Designing an antibody against the ribonuclease P protein

A protein surface rich in lysine and arginine is an awkward thing to grip. Its charged side chains are flexible and comfortable in water, and the greasy patches between them have to be matched closely in shape. That is the problem posed by the protein component of ribonuclease P from Candidatus Wildermuthbacteria, approached here with an antibody Fv. Every structure and every change in binding below comes from a computational model, and none is measured.

Target sequence: MLPKAYRLSRETDFRAVLKEHKGFREDGLFLKAKKKSGHSLRFGIVVGKNVSLRATKRNRFRRVVSEALQKKLLEIKEGYDAVLIALPKAELKSLAEAEAVLEKLLRKASLLKHNP

Starting Fv: VH: QVQLTESGPGLVAPSQSLSITCTVSGFSLEKDHIHWVRQPPGKGLEWLVVIYADGETYYNSALKSRLSISKDNSKSQVFLKMNSLQTDDTAMYYCARGRVMEYWGQGTTLTVSS VL: DIELTQSPATLSVTPGDSVSLSCRASQSVGKFLHWYQQKSHESPRLLIKYANRRDSGIPSRFSGSGSGTDFTLSINSVETEDFGMYFCQQAFDYPYTFGGGTKLEIK

This is the structural model for those sequences.
């Protein structure tokens, strides 16, 4: 799971990110990000019933995405609030798959500190 | 260069309140975060509270009823207020800057004694 | 609260020895564990952040490893300036917590 300091939790902050016009899509994930002043970095992860009607599957999907994101946190530019949204019928079968999708998505959004 | 300096009353009586000030230079309080951490004599470190650049705060729940934190960005100062002081609040009090607490002040001693 | 247990409480060594200090968390903290050095009458100094990344200006003889619940700080060829207290700290969940410390002292 993400550390508490990296979690976007306030509804108003979450809504401000979702108002951004530009979003980025890769496989089963959609990303919106809002530039912020300062050095904070926070993520929200949304997995709705359109992914699965079963809460256990939604929670597993959220855990896999969170774990992949946690491994990338130090490589991501600071000064952003971001939301990751699972698209309908999204399926990430492994942590490795989630890492690959997330890497591409962050690169599309220009959120990586540098391109190794 | 980044600097943090704590200042406070030094000695106070039990049941009273106090304010300890962290004065910073070399960075903007609008851009970074400040933690307070205390260390009783000869003992370990206890994290108290953080105030983030955007003003959001998170307190150690064990002390939350007695602590408040605020800041004045224009004066480059962060204030820790403590109420209902007891003798076991005697400690060195540090402010520290950053998400990981990369920079620490020298600390200021608070003694709570009759 | 997440408890951090450091062992041993004291290490007595001769300069030139290599040592390992242990920190164990009561639940997983991922890589969000930091190590600090505190010499007598000084403020804490950040050594290792995020389990294994040296802070700027920290000598290469210091290294960190681990993730989840089991973490190690290693000092290769201890120097006289390294004696003092070492604390681990987790930044995964509030309240942030510190271990009880390991004292590194001259034999």
């Amino acid at each position: 799971m993400l550390p508490k300091a990296y979690r976007l939790s306030r509804e108003t902050d979450f809504r401000a990110v979702l108002k951004e016009h530009k979003g980025f899509r890769e496989d089963g994930l959609f990303l919106k990000a809002k530039k912020k002043s300062g050095h904070s970095l926070r993520f929200g992860i949304v997995v709705g019933k359109n992914v699965s009607l079963r809460a256990t599957k939604r929670n597993r999907f959220r855990r896999v995405v969170s774990e992949a994101l946690q491994k990338k946190l130090l490589e991501i530019k600071e000064g952003y609030d971001a939301v990751l949204i699972a698209l309908p019928k999204a399926e990430l079968k492994s942590l490795a798959e989630a890492e690959a999708v997330l890497e591409k998505l962050l690169r599309k959004a220009s959120l990586l500190k540098h391109n190794p | 260069q980044v600097q943090l300096t704590e200042s406070g009353p030094g000695l106070v009586a039990p049941s009273q309140s106090l304010s300890i000030t962290c004065t910073v230079s070399g960075f903007s309080l609008e851009k970074d975060h400040i933690h307070w951490v205390r260390q009783p004599p000869g003992k370990g470190l206890e994290w108290l509270v953080v105030i983030y650049a955007d003003g959001e705060t998170y307190y150690n729940s064990a002390l939350k009823s007695r602590l408040s934190i605020s800041k004045d960005n224009s004066k480059s100062q962060v204030f820790l207020k403590m109420n209902s002081l007891q003798t076991d609040d005697t400690a060195m009090y540090y402010c520290a800057r950053g998400r990981v607490m990369e920079y620490w002040g020298q600390g200021t001693t608070l003694t709570v004694s009759s | 609260d997440i408890e951090l247990t450091q062992s041993p409480a004291t290490l007595s060594v001769t300069p030139g020895d290599s040592v390992s200090l242990s920190c164990r968390a009561s639940q997983s903290v991922g890589k969000f564990l930091h190590w600090y050095q505190q010499k007598s009458h000084e403020s804490p100094r950040l050594l290792i952040k995020y389990a294994n990344r040296r802070d700027s200006g920290i000598p290469s003889r210091f290294s960190g490893s681990g993730s989840g619940t089991d973490f190690t700080l290693s000092i290769n060829s201890v120097e006289t300036e390294d004696f003092g207290m070492y604390f681990c700290q987790q930044a995964f969940d509030y309240p942030y917590t510190f271990g009880g410390g390991t004292k590194l002292e001259i034999k």

Numbering runs sequentially along each chain, and antibody residues are labelled VH or VL. At the outset, VL Phe32, Tyr50, Phe92 and Tyr94 lie against the target's N-terminal residues and the helix bearing Gln70, Leu73 and Leu74. The VH loops reach the target's Gly38, His39 and Arg42. Each design is compared with the parent sequence, meaning the best one so far.

1. With VH Glu56Asn and VL Tyr94Arg, the predicted interaction is severely undermined. In the parent, VH Glu56 in CDR-H2 forms a salt bridge with the target's Arg42, and VL Tyr94 in CDR-L3 rests against its Lys4. One swap removes a complementary charge and the other may bring like charges together. The model finds no reliable pose, and the blame cannot be divided between them.

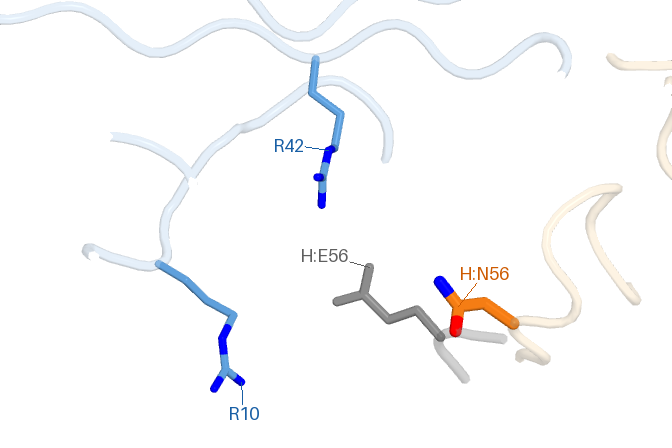
VH Glu56Asn near the target's Arg10 and Arg42, with the old side chain in gray, the new one in orange and target residues in blue. Only one of the repeated predictions is pictured each time, with dashes for its possible hydrogen bonds; the description keeps to bonds found in a majority of the models.

2. Modelling VL Tyr50Arg suggests poorer binding. The CDR-L2 tyrosine hydrogen-bonds to the target's Tyr6 and leans on its Leu74. A flexible, charged arginine may be a poor substitute for that ring, though the new pose is too uncertain to show its contacts.

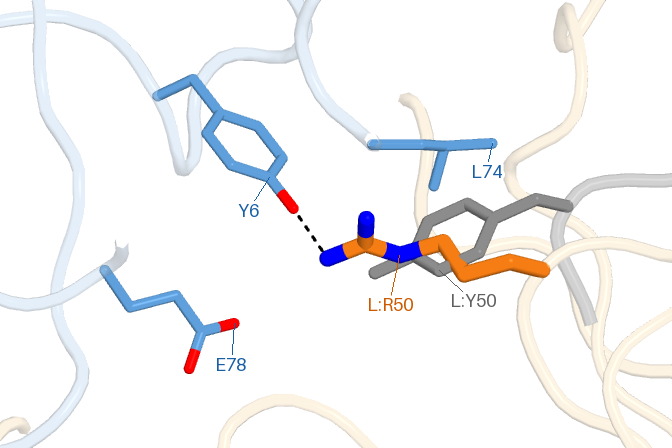
VL Tyr50Arg with the target's Tyr6, Leu74 and Glu78.

3. The predicted effect of VH Tyr52Phe with VL Phe32Leu is highly detrimental. VH Tyr52 only grazes the target's Ala5, whereas VL Phe32 in CDR-L1 nestles among its Pro3, Tyr6, Gln70 and Leu73. Shrinking that well-surrounded ring is the likelier culprit, but with paired swaps and no dependable pose, this remains an inference.

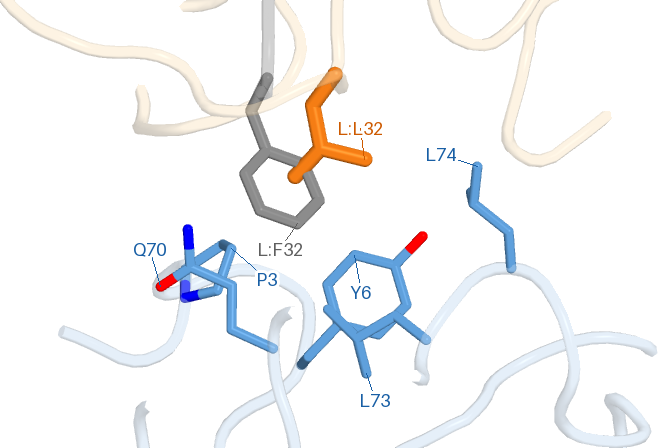
VL Phe32Leu among the target's Pro3, Tyr6, Gln70, Leu73 and Leu74.

4. For VL Tyr94Glu, the model computes much weaker binding. A glutamate beside the target's Lys4 sounds like a ready-made salt bridge, yet no convincing pose emerges. The tyrosine's value probably lies in the flat surface it offers to the lysine's hydrocarbon stem.

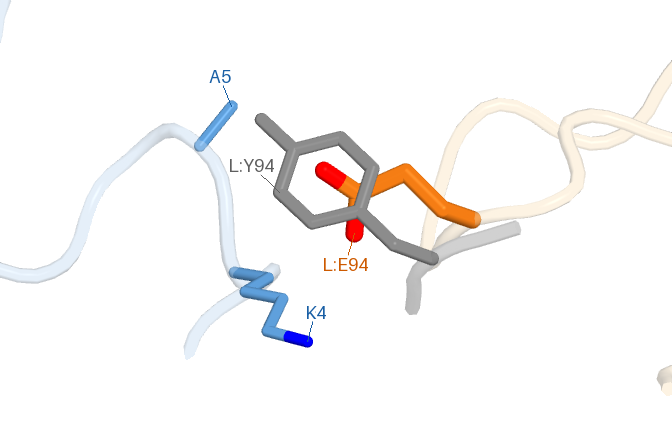
VL Tyr94Glu beside the target's Lys4 and Ala5.

5. The pairing of VL Gly30Ser and VL Tyr50Arg is predicted to be unfavorable for binding. VL Ser30 turns a glancing contact with the target's Gln70 into a hydrogen bond. VL Arg50 bonds to the backbone of that same glutamine and still touches Leu74, but the bond to Tyr6 is gone. Elsewhere, VH His33 and Arg99 gain contacts, while VL Phe92 leaves the target's Leu2. The new polar bonds apparently do not repay what is lost.

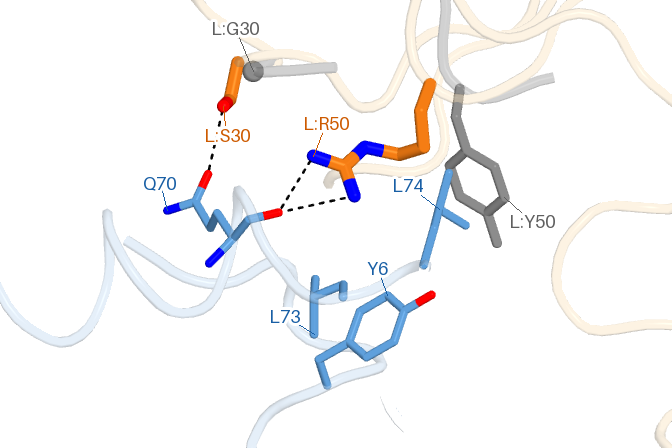
VL Tyr50Arg and VL Gly30Ser near the target's Tyr6, Gln70, Leu73 and Leu74.

6. When the swap is VL Tyr50Met, predicted binding suffers badly. Methionine could in principle cover the target's Leu74, but it has neither the ring nor the hydroxyl that meets Tyr6. The pose is unreliable, and hydrophobicity alone seems insufficient here. The starting sequence is still the parent.

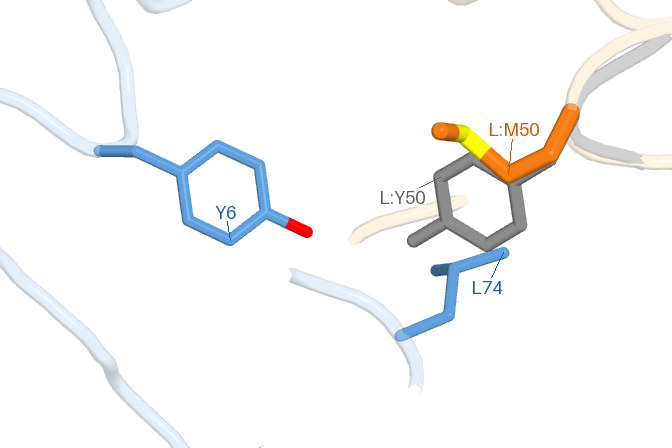
VL Tyr50Met, laid onto the parent's pose, with the target's Tyr6 and Leu74.

7. With VH Glu56Arg, the predicted interaction is reinforced. The salt bridge to the target's Arg42 gives way to one arginine lying against another. Arginines can stack their flat guanidinium groups despite sharing a charge, but the contacts do not really explain why this beats an ion pair. This design becomes the parent sequence.

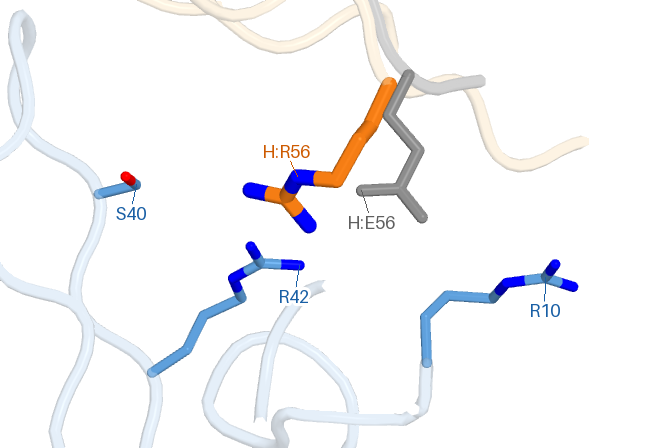
VH Glu56Arg with the target's Arg10, Ser40 and Arg42.

8. Modelling VH Glu30Arg with VL Phe92Trp suggests better binding. VH residue 30, in CDR-H1, only skims the target's loop around Gly38 before and after. VL Trp92 keeps the phenylalanine's contacts with the target's Met1, Leu2 and Pro3, preserves the backbone hydrogen bond to Lys4, and also reaches Gln70. The larger ring is a plausible source of the gain, although neither swap is tested alone. Both are carried forward.

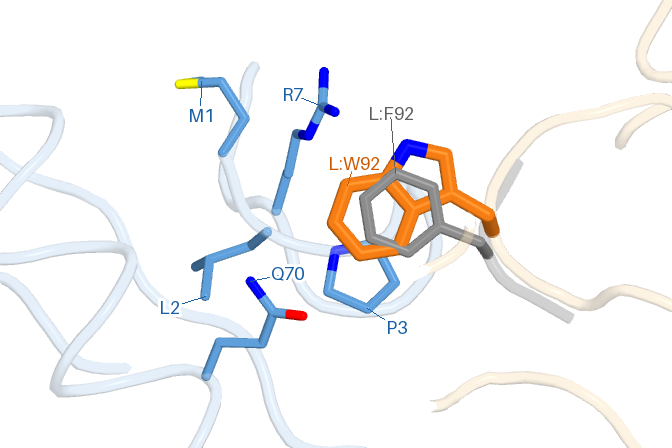
VL Phe92Trp with the target's Met1, Leu2, Pro3, Arg7 and Gln70.

9. The predicted effect of VL Trp92Tyr is strongly detrimental. Tyrosine keeps the backbone bond to the target's Lys4 and adds a hydrogen bond to the backbone of Met1, but it lets go of Leu2 and Gln70. Broad nonpolar coverage appears to be worth more here than an extra polar bond.

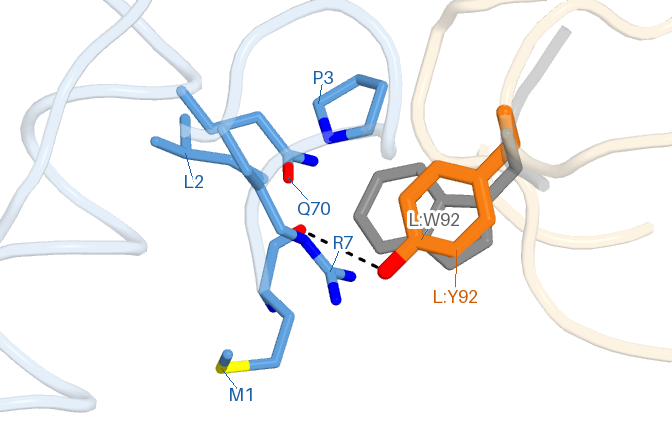
VL Trp92Tyr with the target's Met1, Leu2, Pro3, Arg7 and Gln70.

10. For VH Arg30Thr with VH Asp54Gln, the model computes far weaker binding. Both positions are peripheral: VH Thr30 brushes the target's Ser37 and Gly38, and VH Gln54 just reaches Ser40, where the aspartate had no stable partner. Meanwhile, VH Arg56 shifts from the target's Arg42 to its Arg10. These modest changes do not readily account for so large a drop.

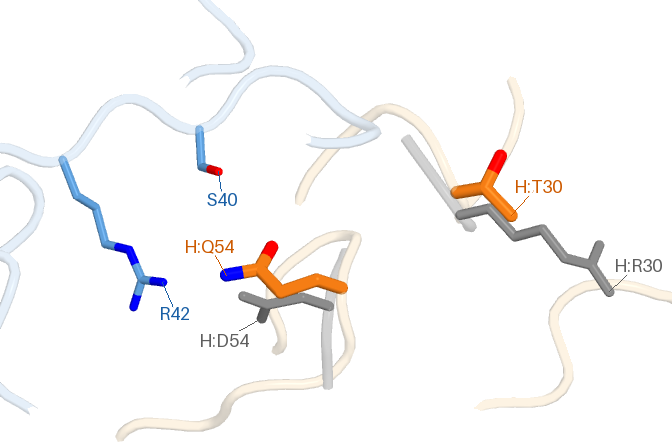
VH Arg30Thr and VH Asp54Gln, with the target's Ser40 and Arg42.

11. Combining VH Tyr52Phe and VL Tyr50Val is predicted to be unfavorable. VH residue 52 still only grazes the target's Ala5, and VL Val50 touches Leu74 as the tyrosine does. The differences lie nearby: VL Phe32 loses the target's Tyr6, and VL Arg53 trades Leu74 for a salt bridge with Glu75. VL Tyr50 has no hydrogen bond to Tyr6 in this parent, so its ring may matter partly by supporting its neighbors.

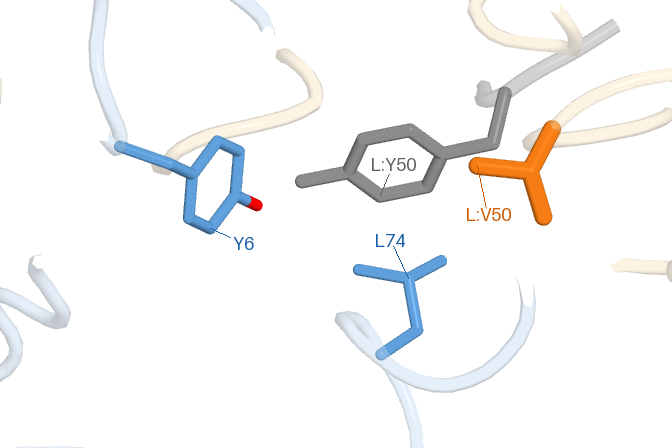
VL Tyr50Val with the target's Tyr6 and Leu74.

12. With VH Arg99Leu, VL Ala91Val and VL Asp93Asn together, predicted binding suffers. VH Arg99 in CDR-H3 lies against the target's Tyr6, hydrogen-bonds to it and to the His39 backbone, and forms a salt bridge with Glu78. Leucine keeps only faint contact with Tyr6 and His39. VL Asn93 still touches the target's Lys4 but gives up the salt bridge, and VL Val91 is as marginal against Pro3 as alanine. VL Tyr50 regains its bond to Tyr6, but the lost polar links probably outweigh it.

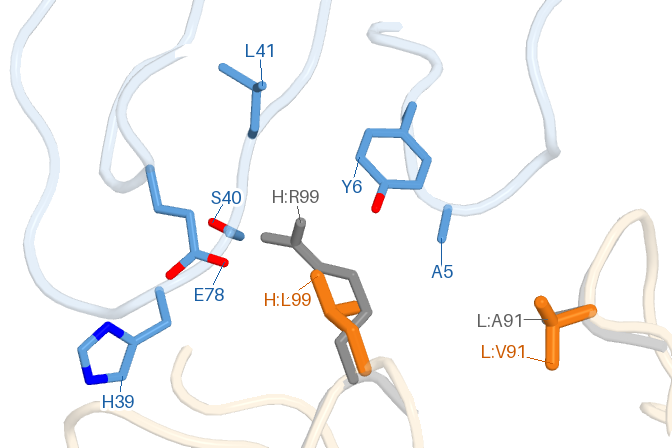
VH Arg99Leu and VL Ala91Val with the target's Ala5, Tyr6, His39, Ser40, Leu41 and Glu78.

13. Thanks to VL Phe32Trp, the modelled interaction is strengthened. In the current parent, the phenylalanine touches the target's Pro3, Tyr6 and Leu73. Tryptophan keeps these and extends to Gln70, probably filling the space between the N-terminal segment and the helix more completely. The swap joins the parent sequence.

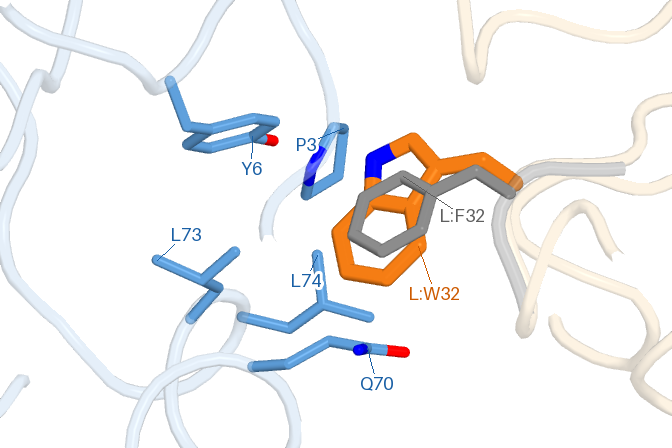
VL Phe32Trp among the target's Pro3, Tyr6, Gln70, Leu73 and Leu74.

14. Modelling VH Asp32Glu with VH Asp54Asn suggests poorer binding. The longer VH Glu32 loosens its contact with the target's His39, and neutral VH Asn54 loses the aspartate's light touch on Arg42. VH Lys31 also drops its backbone bond to His39, VH Arg99 packs less against Glu78, and VH Arg56 moves from Arg42 toward Arg10 and Asp13. These conservative swaps seem to unsettle the whole VH side.

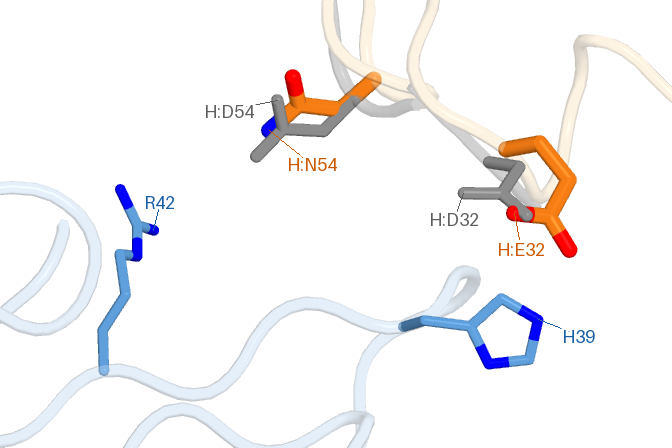
VH Asp32Glu and VH Asp54Asn with the target's His39 and Arg42.

15. The predicted effect of VH His33Phe, VH Tyr52Glu and VL Tyr94Phe is favorable. VH Phe33 settles against the target's His39 and Ser40, which the histidine only brushes. VH Glu52 exchanges a marginal contact with Ala5 for a salt bridge to Arg42, and VH Asp54 now pairs with that arginine too. VL Phe94 holds on to Lys4 and adds Ala5. VH Arg99 loses some contact with Tyr6 and Glu78, but better packing and charge pairing plausibly compensate. The swaps share the credit, and all are carried forward.

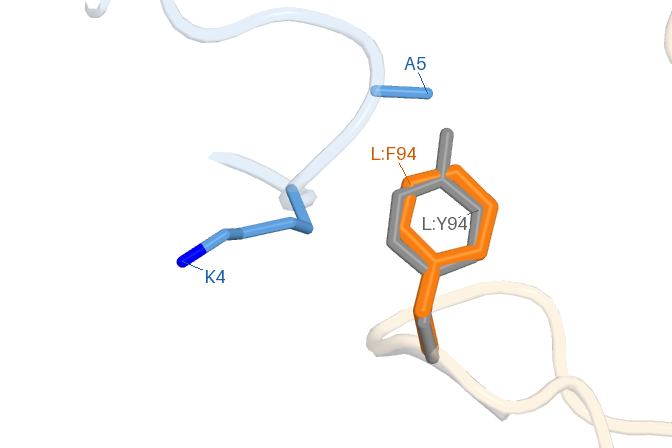
VL Tyr94Phe beside the target's Lys4 and Ala5.

16. For VH Lys31Leu, the model computes essentially unaltered binding. Leucine keeps the contact with the target's Gly38, adds Ser37, and preserves the hydrogen bond to His39. That bond joins two backbones, which may be why the side chain matters little. The parent keeps its lysine.

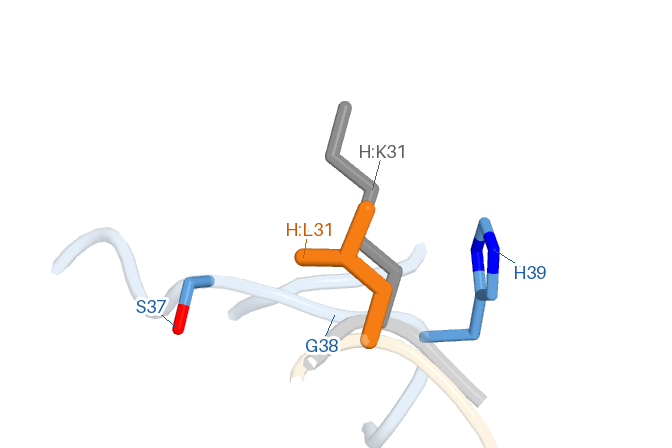
VH Lys31Leu along the target's Ser37, Gly38 and His39.

The best sequence overall is design 15, which has a confidently modelled interface and is predicted to bind far better than the start. It carries VH Glu30Arg, His33Phe, Tyr52Glu and Glu56Arg, together with VL Phe32Trp, Phe92Trp and Tyr94Phe.

Final Fv: VH: QVQLTESGPGLVAPSQSLSITCTVSGFSLRKDFIHWVRQPPGKGLEWLVVIEADGRTYYNSALKSRLSISKDNSKSQVFLKMNSLQTDDTAMYYCARGRVMEYWGQGTTLTVSS VL: DIELTQSPATLSVTPGDSVSLSCRASQSVGKWLHWYQQKSHESPRLLIKYANRRDSGIPSRFSGSGSGTDFTLSINSVETEDFGMYFCQQAWDFPYTFGGGTKLEIK

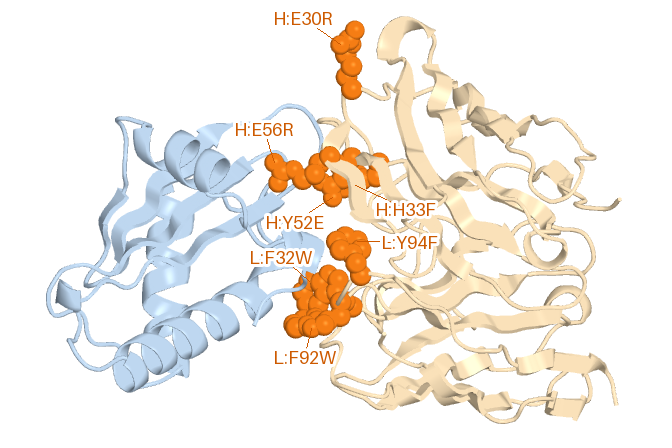
The final complex, with the target in pale blue, the Fv in pale orange and side chains that differ from the start as orange spheres.

So what does this target want? On the VL side, the predictions favor broad aromatic rings: tryptophans at 32 and 92 to cover the target's N-terminal segment and the helix around Gln70, tyrosine at 50 against Leu74, and a ring at 94 beside Lys4. On the VH side, they favor a combination of Phe33 against the target's His39 and Ser40, acids at 52 and 54 for its Arg42, and Arg56 lying against its Arg10 and Arg42 while pairing with Asp13. The best design also keeps VH Arg99 for the target's Tyr6 and Glu78, and VL Asp93 near its Lys4. VH position 31 accepts either lysine or leucine, with the backbone bond intact.

The predictions argue against replacing the VL rings with aliphatic or charged side chains, and against trading broad packing for an extra hydrogen bond. They also caution against choosing swaps by charge alone, since a glutamate beside the target's Lys4 fares badly while an arginine beside its Arg42 fares well.